# Fitting a nanobody to the helix and strand edge of a BON domain

A helix lying beside an exposed β-strand poses two chemical problems at once. The strand offers backbone groups that need precisely aligned hydrogen-bond partners, while the helix offers alanines and valines, whose small nonpolar surfaces must be matched by shape. Such was the site on this target, a BON domain-containing protein from Actinoplanes rishiriensis. No experiment stands behind the structures or binding outcomes described here; all are predictions.

Target sequence: MTPFTSGSPGEPDRGFAASPTPADVDLAVHAAHCLVEALAGDTYEIAVQAQNGVVVLEGVVASDRARTFAHRVVWAVPAVRDVSNRLVVA

Starting nanobody (VHH): EVQLVESGGGLVQAGGSLRLSCVASGITDDLFYMAWYRQPPGNERDWVATIIGGVTIYADSVKGRFTVSRDNAKNTLYLQMNSLEPEDTATYYCWDDDRAIWGQGTLVTVSS

Here is the predicted structure of the unmutated complex.
Amino acid sequence: MTPFTSGSPGEPDRGFAASPTPADVDLAVHAAHCLVEALAGDTYEIAVQAQNGVVVLEGVVASDRARTFAHRVVWAVPAVRDVSNRLVVA
Amino acid sequence: EVQLVESGGGLVQAGGSLRLSCVASGITDDLFYMAWYRQPPGNERDWVATIIGGVTIYADSVKGRFTVSRDNAKNTLYLQMNSLEPEDTATYYCWDDDRAIWGQGTLVTVSS
């Protein structure tokens, strides 16, 4: 369950109360890796949340182009059903 | 040899705030993929939050109240905890995913 005694943080056993499902955690982590790679060299801070295949993006990016690109990148992640883009440009 | 040392825990009243620090020593690369976990007394260790590069992910129970940040110049991971509740009482652990190491933990007690 925990990295100390079992698998990675994103791979908990069943019965994970008050937390996202394992699939939602995996989706959020996958989206996070895609965003980091896509926005390499940019200034940003993005919080990612996933619920039932809906990915919510909150935080700050450097341009409208980056905001739009982040949206498109997350849509391309397998199993994404919708993207709620709450990013602001700073 | 790489070590993670947490600090900043203590006794705080409900509604209060604390900032935890996790200092990494002996590292040659930036902190990149890090996480916070907590273990309430008598319970299993639960995931709290993860940071990967500039992206953060939070457990539902702490979203909006806790914030993870990182200062690579200081090799330090932070957990800012606001609006603390008695249910947040736990030993908090720092985890470095790339190096597969845990910190020793810092105790947070939230009283009514």

Residues are numbered sequentially along each chain, without an antibody numbering scheme. In the starting model, the binder's CDR2 loop paired with the strand, G54 and T56 making backbone hydrogen bonds to target I46, and T56 also to target V48. Binder I52, V55 and I57 lay against the helix, as did F32 and Y33 of CDR1, and framework K63 formed a salt bridge with target E58.

Every edit was made in the binder, and each trial was compared with the reference, meaning the best design up to that point.

## CDR2 between strand and helix

According to the structural model, T56→M in trial 1 increased binding to the target. Threonine had contributed backbone hydrogen bonds to target I46 and V48. Methionine kept them and added packing against target E45 and I46, probably because its longer, flexible side chain could lie along the strand. As the pose shifted, binder W47 met target R14 and binder Y37 left target P3. M56 entered the reference.

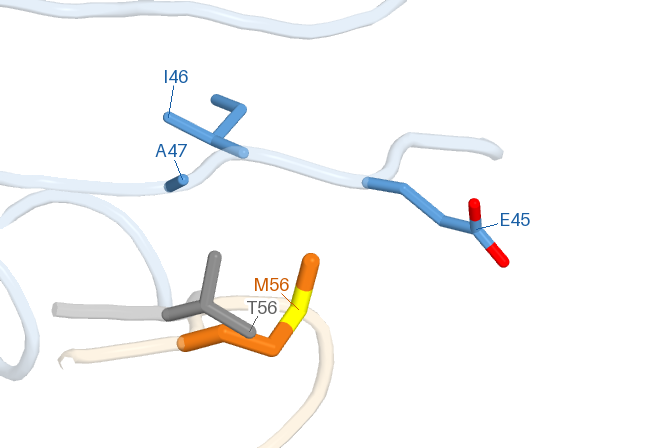
T56→M beside target E45, I46 and A47, with the old side chain gray, the new one orange and target residues blue. Each close-up shows one of several predicted models, with close polar atoms joined by dashes; the discussion ignores those that don't recur across predictions.

In the presence of I57→N, in trial 2, predicted binding appeared greatly diminished. Isoleucine had rested on A28 and V29 of the target helix, whereas the asparagine variant could not be placed reliably. Burying a polar amide against such hydrocarbon would likely cost hydration with little in return. I57 stayed.

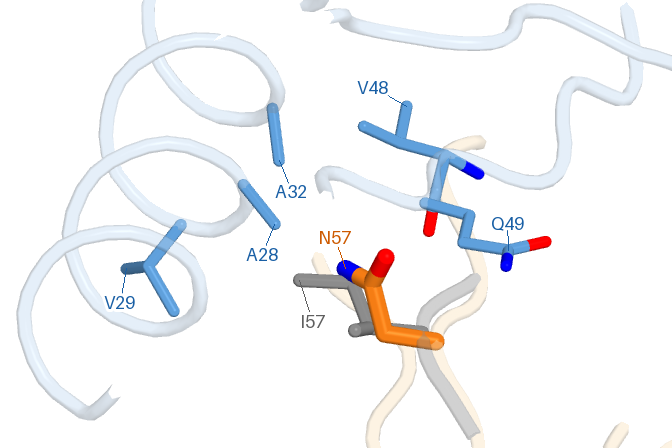
I57→N, overlaid on the earlier pose, near target A28, V29 and A32.

For this binder, G54→N in trial 3 was predicted to help binding. Asparagine preserved glycine's backbone hydrogen bond to target I46 and added packing on target Y44, in the loop leading into the strand. That extra surface may explain the gain, though the pose also moved and binder W47 lost target R14. N54 was carried forward.

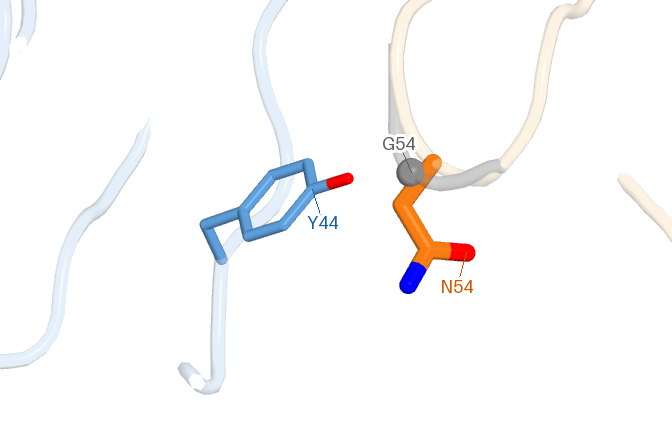
G54→N next to target Y44.

Once T50→R and V55→P were introduced in trial 4, the modelled interaction weakened sharply, leaving no dependable pose. T50 had lacked a consistent contact, but V55 had bridged helix and strand through target A32, V36, I46 and V48. Proline could have distorted the paired backbone, or arginine could have crowded the interface. The two effects were inseparable, and neither edit was kept.

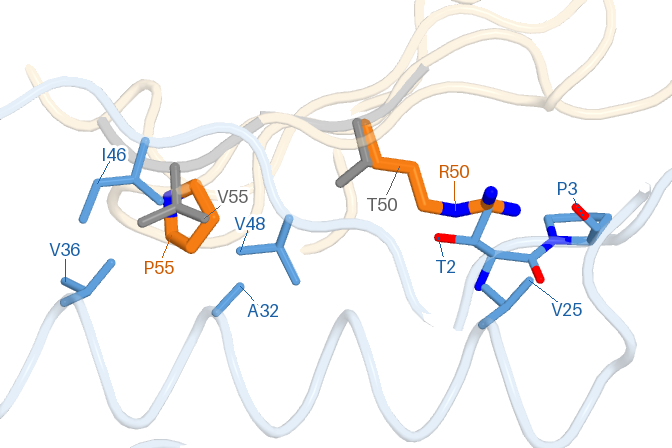
T50→R and V55→P, overlaid on the earlier pose, with target residues including A32, V36, I46 and V48.

## The helix face and its surroundings

The model indicated that I52→P, in trial 5, greatly decreased binding. Isoleucine had packed on target A32 and H33; with proline, the complex became uncertain. Proline is also nonpolar, but it reaches less far and constrains the backbone, either of which could have spoiled the fit. The edit was discarded.

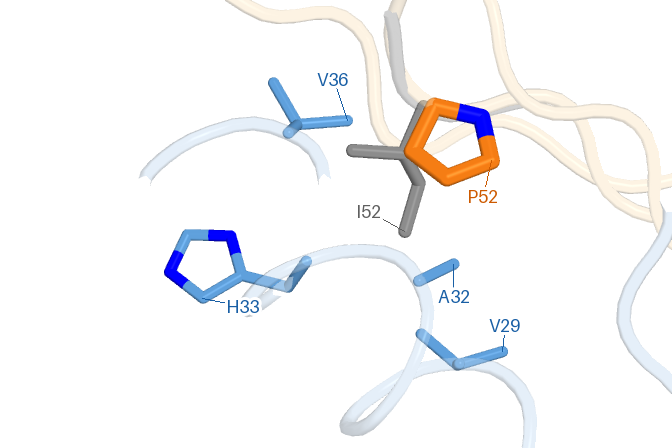
I52→P facing target V29, A32, H33 and V36.

With Y33→H in trial 6, computed binding appeared greatly enhanced. The binder's tyrosine had pressed against target V29 and H33, which the new histidine only grazed in a shifted pose. The contacts do not explain so large a gain, although a smaller ring may have let neighbouring residues settle better. Binder H33 joined the reference.

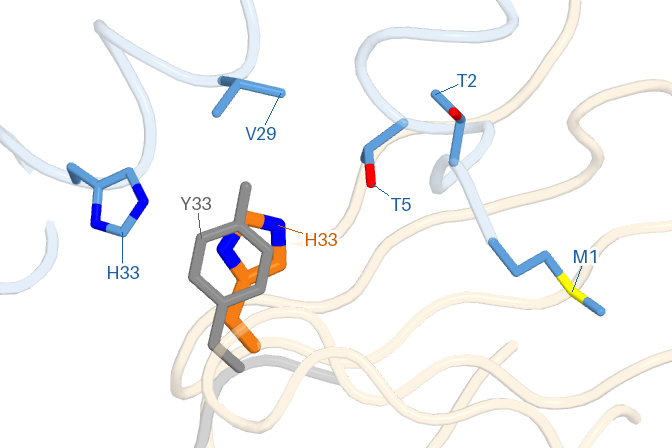
Binder Y33→H with target residues including V29 and H33.

In trial 7, A59→V was predicted to be roughly binding-neutral. Alanine had just brushed P20 in a target loop, and valine packed against it as the pose adjusted. Extra nonpolar contact at this peripheral spot apparently bought little, so A59 remained.

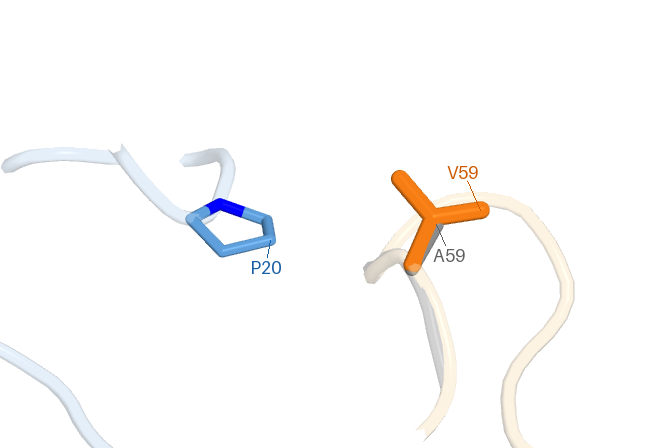
A59→V beside target P20.

After I52→T was introduced in trial 8, the predicted interaction weakened severely. In this reference, isoleucine covered target V29, A32 and H33, while threonine gave no trustworthy arrangement. Threonine shares isoleucine's β-branch but is shorter and carries a hydroxyl, suggesting that branching alone could not replace nonpolar reach. It was rejected.

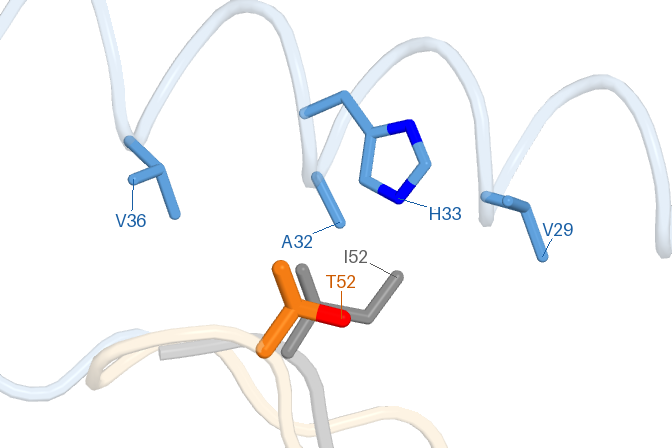
I52→T near target V29, A32, H33 and V36.

According to the model, I57→A in trial 9 decreased binding by a wide margin. Alanine still touched target A28 but no longer reached V29. The pose rearranged: binder I52 traded target V29 for V36, binder V55 traded target V48 for L35, and binder D60 left target A18. Even a new backbone hydrogen bond from binder Y58 to target V48 did not compensate, and the reference stood.

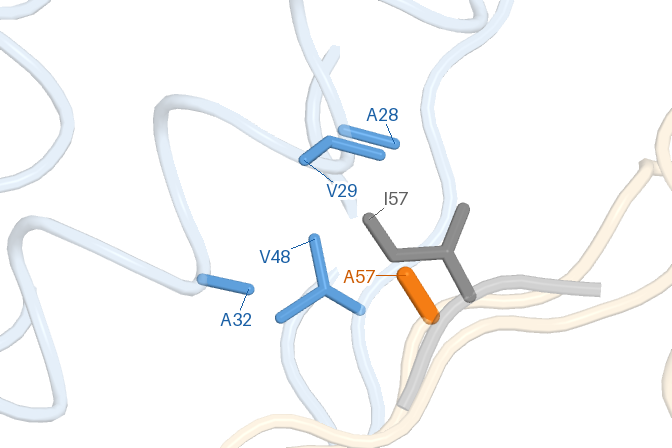
I57→A with target A28, V29, A32 and V48.

In the presence of I57→V, in trial 10, modelled binding appeared diminished. Valine likewise held target A28 and lost V29, while binder I52 slid from target V29 and A32 toward V36. The penalty was milder than with alanine, consistent with a need for enough hydrocarbon to span this patch. Even one missing carbon seemed to matter, and isoleucine was retained.

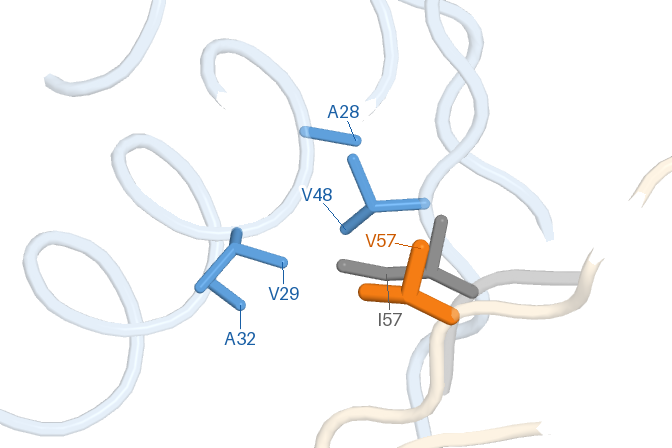
I57→V with target A28, V29, A32 and V48.

Trial 11's edit, I52→K, was predicted to hinder binding severely. Isoleucine's packing on target V29, A32 and H33 gave way to an unresolved pose. Lysine has length, but brings a charge to a largely nonpolar surface. Together with proline and threonine, it suggested a need for both the shape and the hydrophobicity of I52, which stayed.

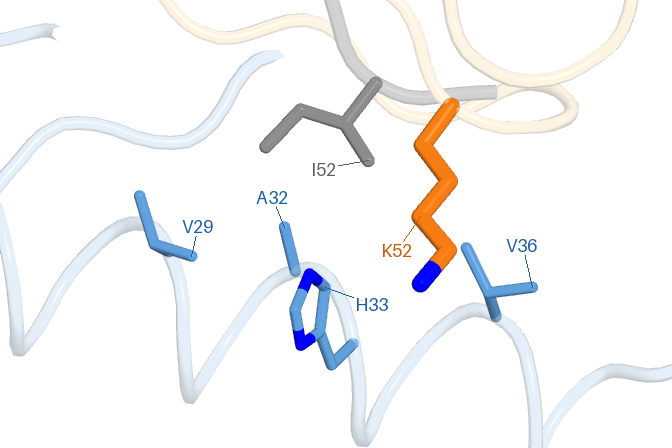
I52→K facing target V29, A32, H33 and V36.

## The CDR1 rim and the CDR2 strand

Once F32→Y and I57→V were introduced in trial 12, the computed interaction weakened. Tyrosine packed on target V36 as phenylalanine had, while valine again lost target V29, as did binder I52. Because I57→V alone had given a similar result, it was the likelier cause. The pair was not adopted.

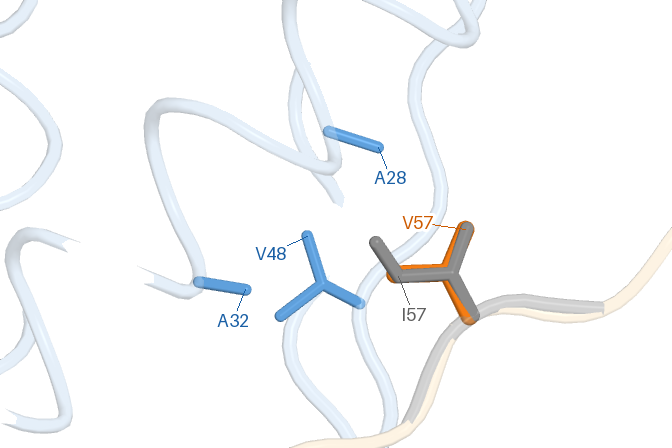
I57→V near target A28, A32 and V48, with the old binder overlaid on the new pose.

In the structural model, F32→I in trial 13 left binding essentially unaffected. Isoleucine gave up the ring's contact with target V36 and found no lasting replacement. Elsewhere, binder W47 gained target F4 and binder D60 lost target A18. The phenylalanine contact thus seemed dispensable, but with no gain the reference kept F32.

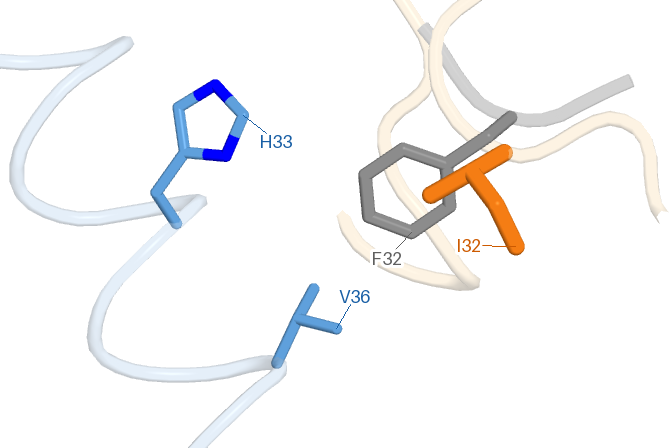
F32→I beside target H33 and V36.

With Y58→I in trial 14, predicted binding appeared diminished. Both residues only skimmed target V48, and the shifted pose even brought binder M56 against target A47. These contacts leave the decline unexplained; tyrosine may have supported the binder's own structure. Y58 was retained.

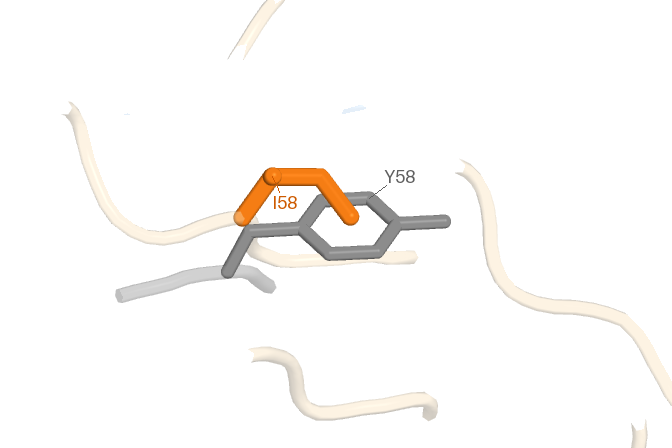
Y58→I, with no target residue close enough to be drawn.

For this binder, M56→Y in trial 15 was expected to hinder binding. Tyrosine preserved the backbone hydrogen bonds and the packing on target E45, but contacted target A47 in place of I46. Threonine had also lacked packing on I46, so methionine's ability to bend toward it may have been its advantage over both. M56 stayed.

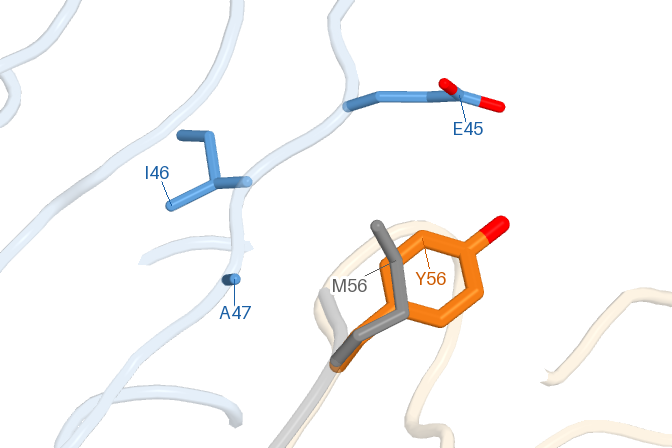
M56→Y along target E45, I46 and A47.

When F32→Y and G53→V were introduced in trial 16, the modelled interaction strengthened. Tyrosine kept the contact with target V36 and added packing and a hydrogen bond to target H33. Valine rested on target V36, which glycine had scarcely reached. Binder I52 also moved from target V29 to V36, and binder V55 gained target L35. Fuller coverage of this end of the helix plausibly helped, but neither edit was tried alone, so neither could claim the credit. Both entered the reference.

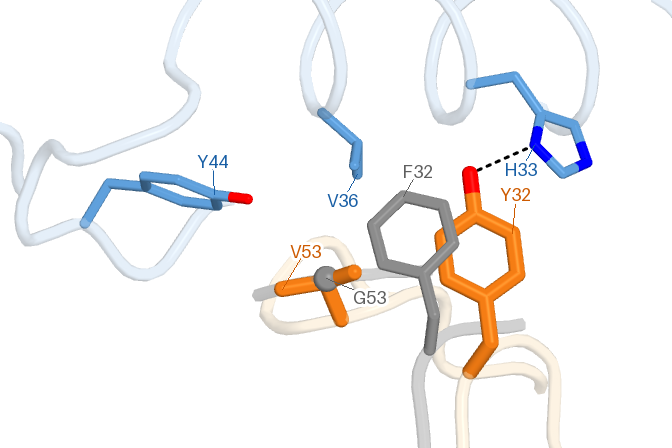
F32→Y and G53→V around target H33, V36 and Y44.

According to the model, N54→Y with I57→P in trial 17 greatly decreased binding. N54 had packed on target Y44 and E45 and hydrogen-bonded to the I46 backbone, while I57 had covered target A28 and V29. No credible pose emerged for the variant. Proline lacks a backbone NH and isoleucine's reach, making it a reasonable suspect, but the bulky tyrosine could also have contributed. Both were dropped.

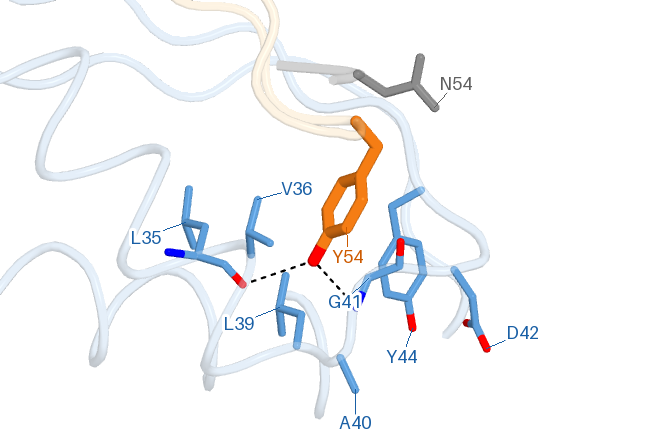
N54→Y with target residues including L35, V36, L39 and Y44.

In the presence of D29→E, in trial 18, computed binding appeared about the same. Neither acidic side chain made a persistent contact with the target, so lengthening this CDR1 residue presumably had little to act on, despite a shift in pose. D29 remained.

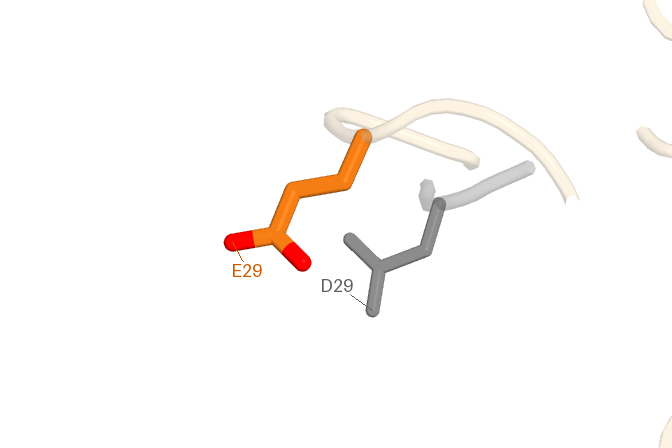
D29→E, with no target residue near enough to be shown.

In trial 19, binder H33→V with I57→W was predicted to hinder binding greatly. Histidine had lightly touched target V29 and H33, and isoleucine had fitted against target A28 and V29; the variant's placement was unreliable. Tryptophan may have been too large for the space between helix and strand, though a cost from valine could not be excluded. Neither was kept.

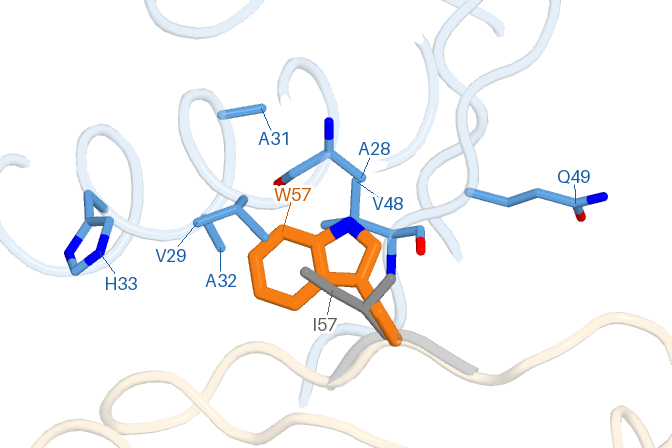
I57→W, overlaid on the earlier pose, among target A28, V29, A32 and V48.

## The assembled interface

The best design was the reference from trial 16, carrying F32→Y, Y33→H, G53→V, G54→N and T56→M. Its interface was modelled with confidence, and its predicted binding was far better than that of the starting nanobody.

Final sequence: EVQLVESGGGLVQAGGSLRLSCVASGITDDLYHMAWYRQPPGNERDWVATIIVNVMIYADSVKGRFTVSRDNAKNTLYLQMNSLEPEDTATYYCWDDDRAIWGQGTLVTVSS

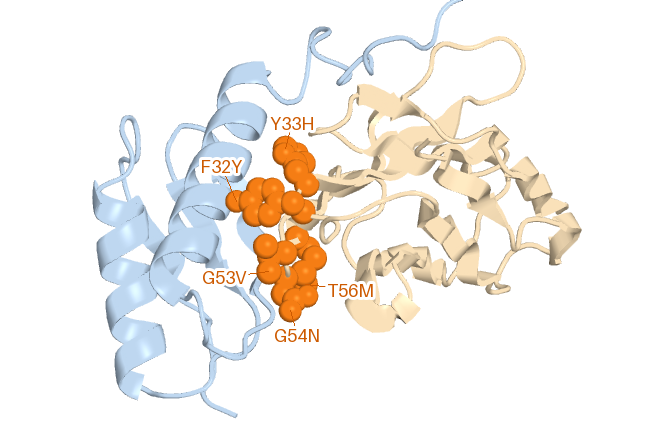
The whole final complex, with the target pale blue, the binder pale orange and the side chains that differ from the start as orange spheres.

For this target, the predictions favored a CDR2 backbone paired with target I46 and V48, with side chains adding contact along the way: binder N54 against target Y44 and E45, and a flexible M56 against target E45 and I46. On the helix they favored branched, nonpolar residues, with binder I57 spanning target A28 and V29, I52 covering target H33 and V36, and V55 bridging helix and strand.

At the rim, they favored histidine over tyrosine at binder position 33, and the pair Y32 and V53 around target H33 and V36. Binder K63 held target Q49 and E58, and binder Y37, W95 and W102 met the target's E11–D13 loop, although no trial edited those residues.

The predictions disfavored shorter, polar or charged replacements at binder position 52, shorter or polar ones at 57, tyrosine at 56 and isoleucine at 58. Every variant with a new proline in CDR2, or with tryptophan at 57, also fared badly, though most of those carried a second edit.